Substitutions in a nanobody against a Pseudomonas TIGR02391 family protein

The target, a TIGR02391 family protein from Pseudomonas: MIFGYIDLAVRFFDSPDLAISTAFRRLEDIVRDRIGVYDKSGSNLFKRAFEGDQSVLHWDDLDRGEQTGKSGLFVAVFLAYRNPRAHREMITDPSEAVREFMLINQLYILEALSIPRVNDVSV

The starting nanobody: QVQLQESGGGLVQAGGSLRLSCAASGSIFSVLSMGWYRQAPGKQRELVAHSGRSGGANYADSVKGRFTISRDNAKNTVYLQMNSLKPEDTAVYYCNARILDRYGGATDYWGQGTQVTVSS

The predicted pose of the binder on its target:
């Protein structure tokens, strides 16, 4: 199932690189708006959202190692795939573009399943 | 379109109990998670209890041992059993659900809120 960007999936083969770039930007915006932290972007945003015991979001059914792995996936994918696209126009081979698009969709699934940390907030 | 309907709020004496219910209806492919938030006058809305897709439960420290969240997945309904209520539990309680539609969109929905007042 494709979460959060089915409209991009419908148009994917018309302009794969545009669909990929838009999917990255939309995910970043979704997370930024969800956690209310507007002074961060890229990997720093995802670290604030998901990384460590003080993260804003987490997955309540995962152990600590799984939390670390899944939070790290956001950071790694943005560093490896989104950042090069931010610096130059890219024309990606169609089969590679499909694999990259599905990798991004896995991040959308993880974001959708995440929940805010439950903290004691008396004030 | 999805609608959340809360019920079960009211006035209760300290030490008493209430059970809140919230039912989700409408265009629902899957309920990803459901939870309860509360907002006291002059304070920010805070998460009280949350039940994720696996059915695990998480609680704010201030309510652990007194409140129990549970779900009836067949009815897309979440409950909050509130025992040993204290005046500081007085707030409007809001149901939240993160719901997947059949086209893959995940959206947070909120109920209208139900007032809980705990008198001393």

The site combines helical target residues, including R34, E111, A112 and L113, with loops carrying the acidic pair D60 and D61 and the nonpolar I115, P116 and V118. Numbering runs sequentially along each chain, not by an antibody scheme. All structures here are modelled, so every effect on binding is a prediction rather than a measurement.

What does R to L at position 98 do? In the binder's CDR3, R98 forms a salt bridge with target E111, hydrogen bonds to the backbone of A112 and lies against R34 despite their like charges. Predicted binding is far weaker, and the model cannot place the variant reliably. Leucine probably fails because it offers neither the charge nor the hydrogen bond. The starting sequence remains the working design.

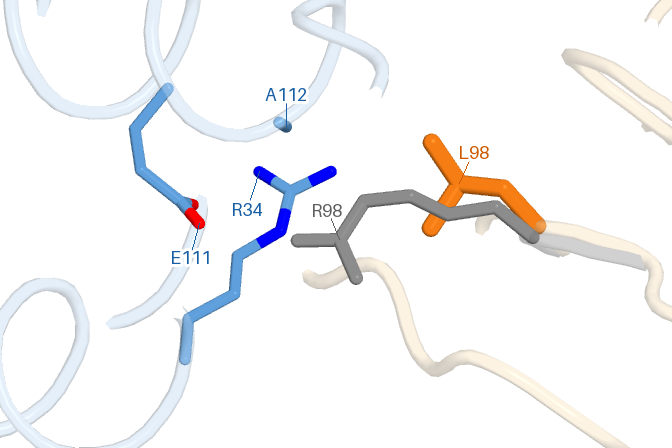
R to L at position 98, overlaid on the earlier pose, with the old side chain gray, the new one orange and target R34, E111 and A112 blue. In every panel, a dashed line is a polar contact in that particular model; the discussion ignores those that don't recur across predictions.

How does G to L at position 52 fare, where the CDR2 glycine only grazes target D60? Predicted affinity is lower, so glycine stays. No dependable pose emerges, but a greasy side chain may be a poor neighbour for an exposed carboxylate.

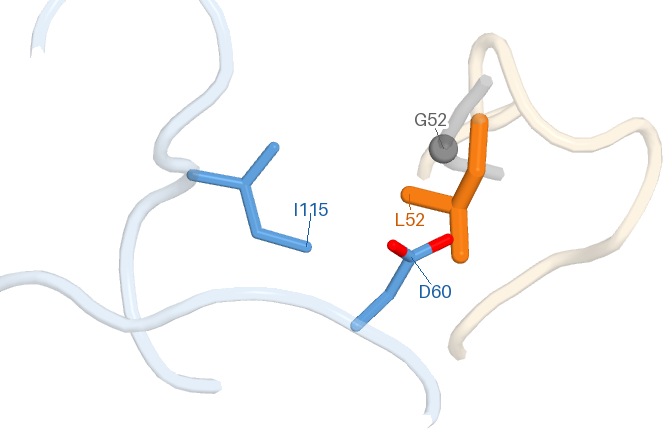
G to L at position 52, with target D60 and I115.

What follows from R to Y at position 98, replacing the arginine that engages target E111 and A112? The modelled interaction gets much weaker, with no settled binding geometry, and the substitution is dropped. Tyrosine can donate a hydrogen bond, but its neutral ring presumably cannot replace the charge pairing with E111.

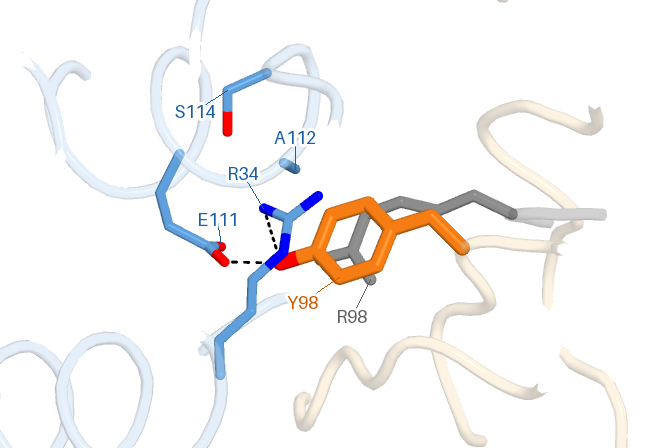
R to Y at position 98, with target R34, E111, A112 and S114.

Binder G56, in CDR2, has no consistent target contact. What comes of G to K at position 56? Predicted binding is about the same, and the working design keeps glycine. The lysine merely brushes target D60, perhaps too loosely for their opposite charges to matter.

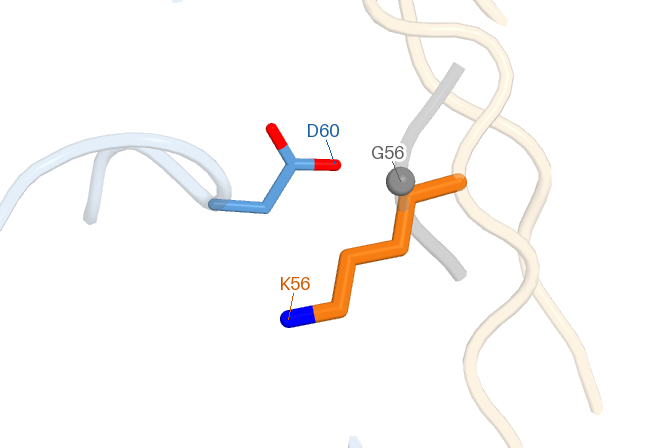
G to K at position 56, with target D60.

What happens when H to Y at position 50 accompanies N to R at position 58? Binder H50 rests against target I115, and binder N58 hydrogen bonds to target D60. The variant is less likely to bind, by the model, and is set aside. Its placement is uncertain; the larger side chains may crowd the target loops, though neither can be blamed alone.

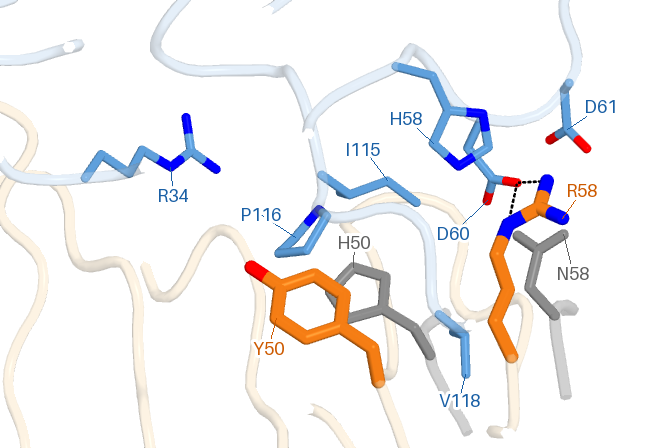
H to Y at position 50 and N to R at position 58, with target residues including D60, I115, P116 and V118.

What about G to S at position 105, a CDR3 glycine in faint contact with target G4? The predicted effect is neutral, and the substitution is not kept. Serine makes no lasting target contact, suggesting that this position contributes little to the interface.

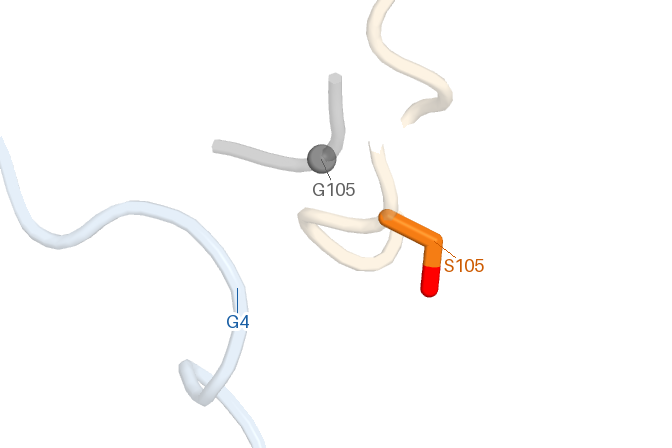
G to S at position 105, with target G4.

How does the binder respond to H to I at position 50 together with R to W at position 98? The histidine meets target I115, while the arginine holds E111 and A112. Predicted affinity is lower, and both original residues stay. The model offers no trustworthy pose. Losing the salt bridge is a plausible cause, but this step cannot separate the substitutions.

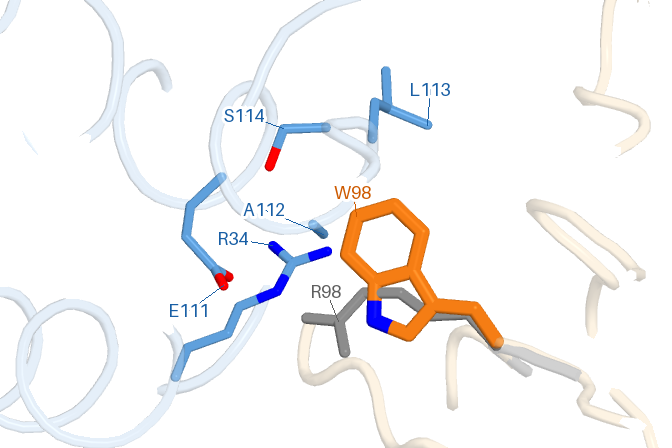
R to W at position 98, overlaid on the earlier pose, with target residues including R34, E111 and A112.

What does G to R at position 52 bring, given the glycine's marginal contact with target D60? The modelled interaction is essentially unchanged, so glycine remains. The arginine forms salt bridges with target D60 and D61, and the binder shifts. Binder Y37 and N58 gain hydrogen bonds to the target backbone, but binder L47 leaves target V118 and binder R53 leaves target L113. The acidic loop seems to tolerate arginine better than leucine, with the gains offset by losses elsewhere.

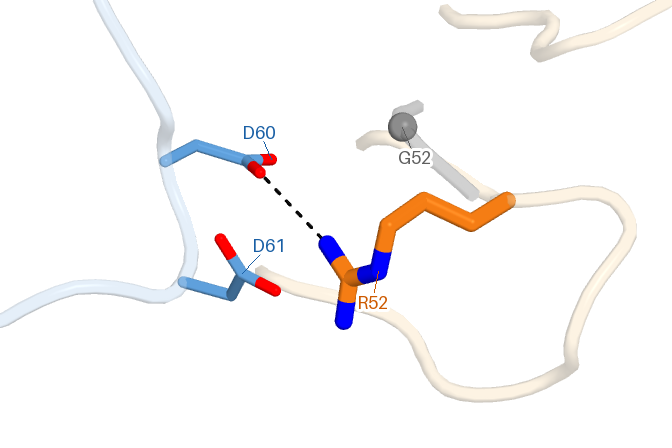
G to R at position 52, with target D60 and D61.

In CDR1, binder L32 sits against target A112. What is the effect of L to N at position 32? Predicted binding is stronger, and this becomes the working design. N32 lies against target L113 and hydrogen bonds to its backbone. As the pose shifts, binder S54 gains a hydrogen bond to target D60, and R98 gains one to the backbone of E111. Binder R53, L100 and G104 lose their contacts with target L113, F3 and G4, respectively. The amide probably helps by satisfying a backbone group that leucine's side chain cannot.

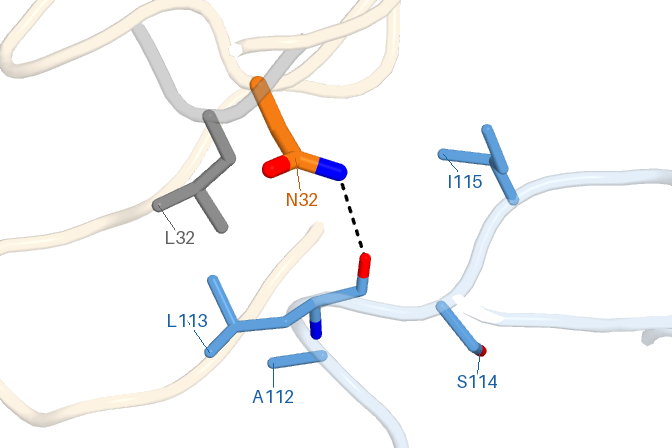
L to N at position 32, with target A112, L113, S114 and I115.

What results from pairing G to Y at position 52 with A to L at position 106? The glycine skims target D60, and the CDR3 alanine nestles against target A112. The predicted effect is strongly negative, and the pair is discarded. No reliable complex is modelled; either larger residue, or both, might obstruct a close approach.

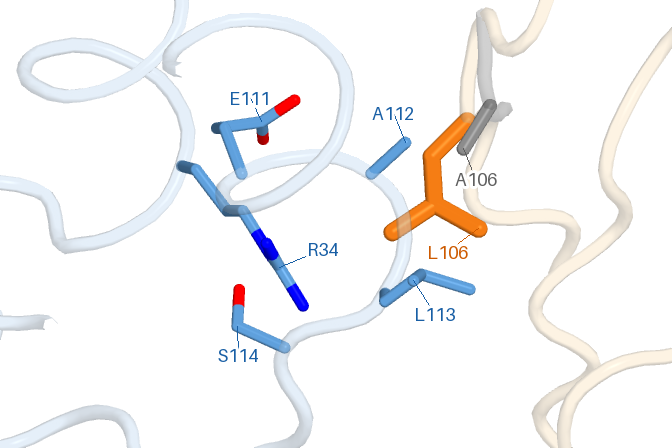
A to L at position 106, overlaid on the earlier pose, with target residues including R34, E111 and A112.

How do R to S at position 98 and L to V at position 100 play out together? R98 now bonds to the backbones of target E111 and A112 besides making its salt bridge, and L100 covers A112 and L113. Predicted affinity is much lower, so neither is kept. The pose is unresolved. Shorter side chains probably forfeit these contacts, although valine's own share is unknown.

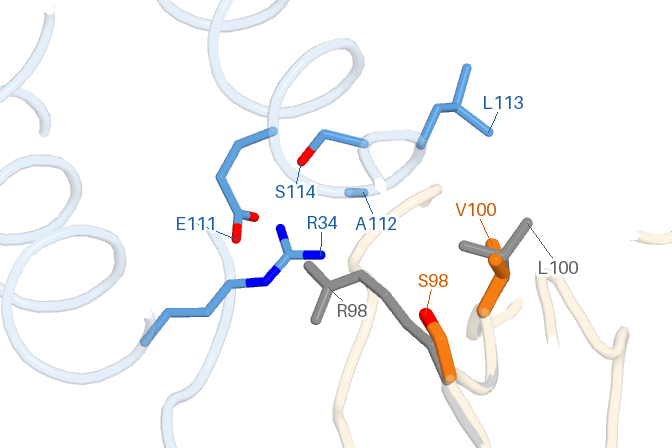
R to S at position 98 and L to V at position 100, overlaid on the earlier pose, with target residues including E111, A112 and L113.

What if N to S at position 32 comes with S to N at position 54? Binder N32 bonds to the backbone of target L113, while binder S54 bonds to target D60 through both backbone and side chain. The modelled interaction gets weaker, leaving the working design as it is. Without a firm pose the cause is uncertain, but these hydrogen bonds may depend on side-chain length as well as polarity.

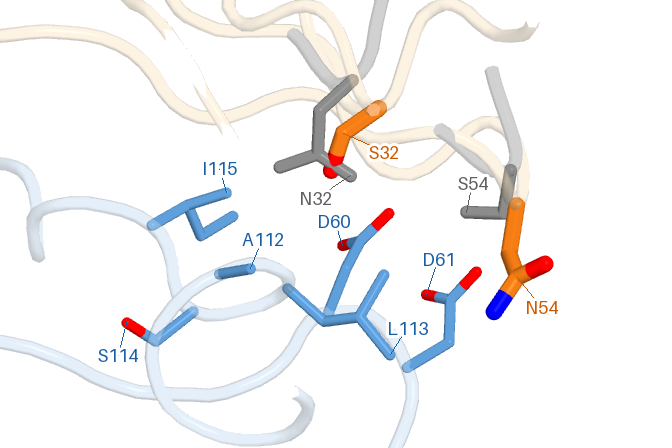
N to S at position 32 and S to N at position 54, with target residues including D60, D61 and L113.

At those same contacts with target L113 and D60, what do N to L at position 32 and S to Y at position 54 do? By the model, this variant is less likely to bind, and it is not carried forward. It has no well-defined placement. Restoring leucine reverses an earlier gain, which could explain the result without any penalty from tyrosine.

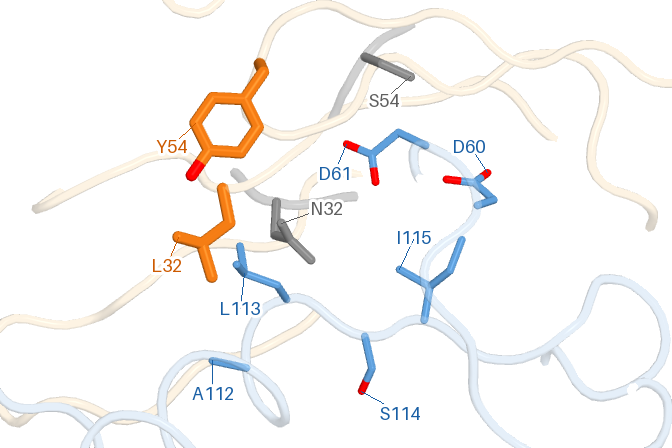
N to L at position 32 and S to Y at position 54, with target residues including D60, D61 and L113.

How does R to W at position 98 behave alone, replacing the arginine that contacts target R34, E111 and A112? Predicted binding is weaker, and arginine stays. The binder adopts a different pose, with tryptophan against target R11, L18, A19 and T22. That move suggests the arginine's polar contacts help determine where the nanobody sits.

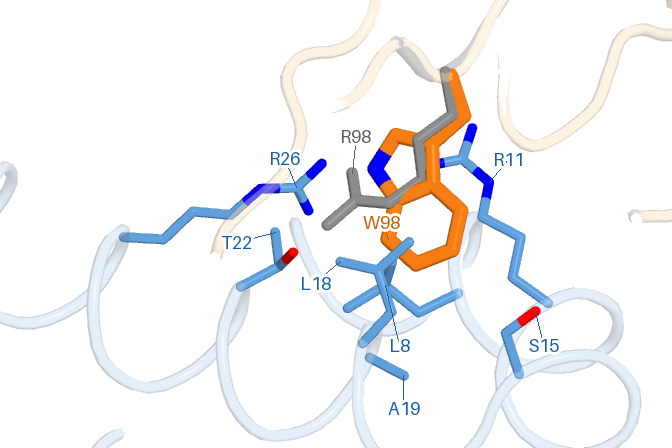
R to W at position 98, with the old binder overlaid on the new pose and target residues including R11, L18, A19 and T22.

What does G to K at position 56 do in the current working design, where the glycine still has no stable target partner? Predicted affinity is higher, and K56 joins N32. The lysine makes no persistent contact either, so the contacts do not explain the gain. Its earlier neutral result suggests that the effect depends on the surrounding design.

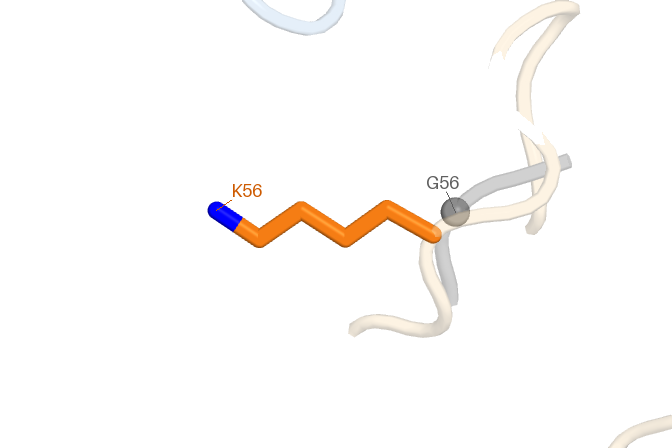
G to K at position 56, with no target residue near enough to be drawn.

What comes of R to P at position 53 alongside A to G at position 106? The backbone of binder R53 hydrogen bonds to target D60, and binder A106 touches target A112. The modelled interaction gets stronger, and both are kept. Proline rests against D60, glycine scarcely reaches A112, and binder D108 gains a salt bridge with target R34. Proline may stiffen CDR2 and glycine may let CDR3 adjust, but neither can be credited separately.

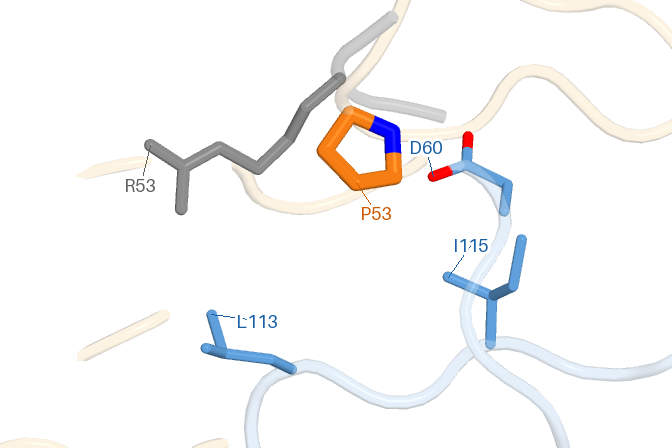
R to P at position 53, with target D60, L113 and I115.

The best design overall carries N32, P53, K56 and G106, with a confidently modelled interface and far stronger predicted binding than the start: QVQLQESGGGLVQAGGSLRLSCAASGSIFSVNSMGWYRQAPGKQRELVAHSGPSGKANYADSVKGRFTISRDNAKNTVYLQMNSLKPEDTAVYYCNARILDRYGGGTDYWGQGTQVTVSS

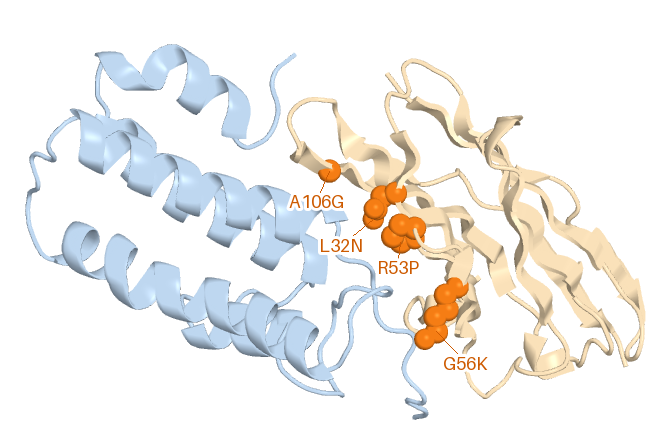
The whole final complex, with the target pale blue, the binder pale orange and side chains that differ from the start as orange spheres.

The predictions favor, above all, arginine at binder position 98, pairing with target E111 and bonding to the backbone of E111 and A112. They also favor asparagine at position 32 to meet the backbone of target L113. In the best model, the small polar S54 engages target D60, and the acidic D108 pairs with target R34. Nonpolar contact surrounds these bonds: binder L47, H50 and N58 cover the target stretch containing I115, P116 and V118, binder L100 covers target A112 and L113, and binder Y103 meets target I6. P53 and G106 are favored as a pair, and K56 once N32 is present.

The predictions argue against replacing R98 with a neutral side chain or putting leucine at position 52. Less certainly, because the evidence comes from paired substitutions, they also discourage added bulk at positions 54 and 106 and changes to H50 or N58.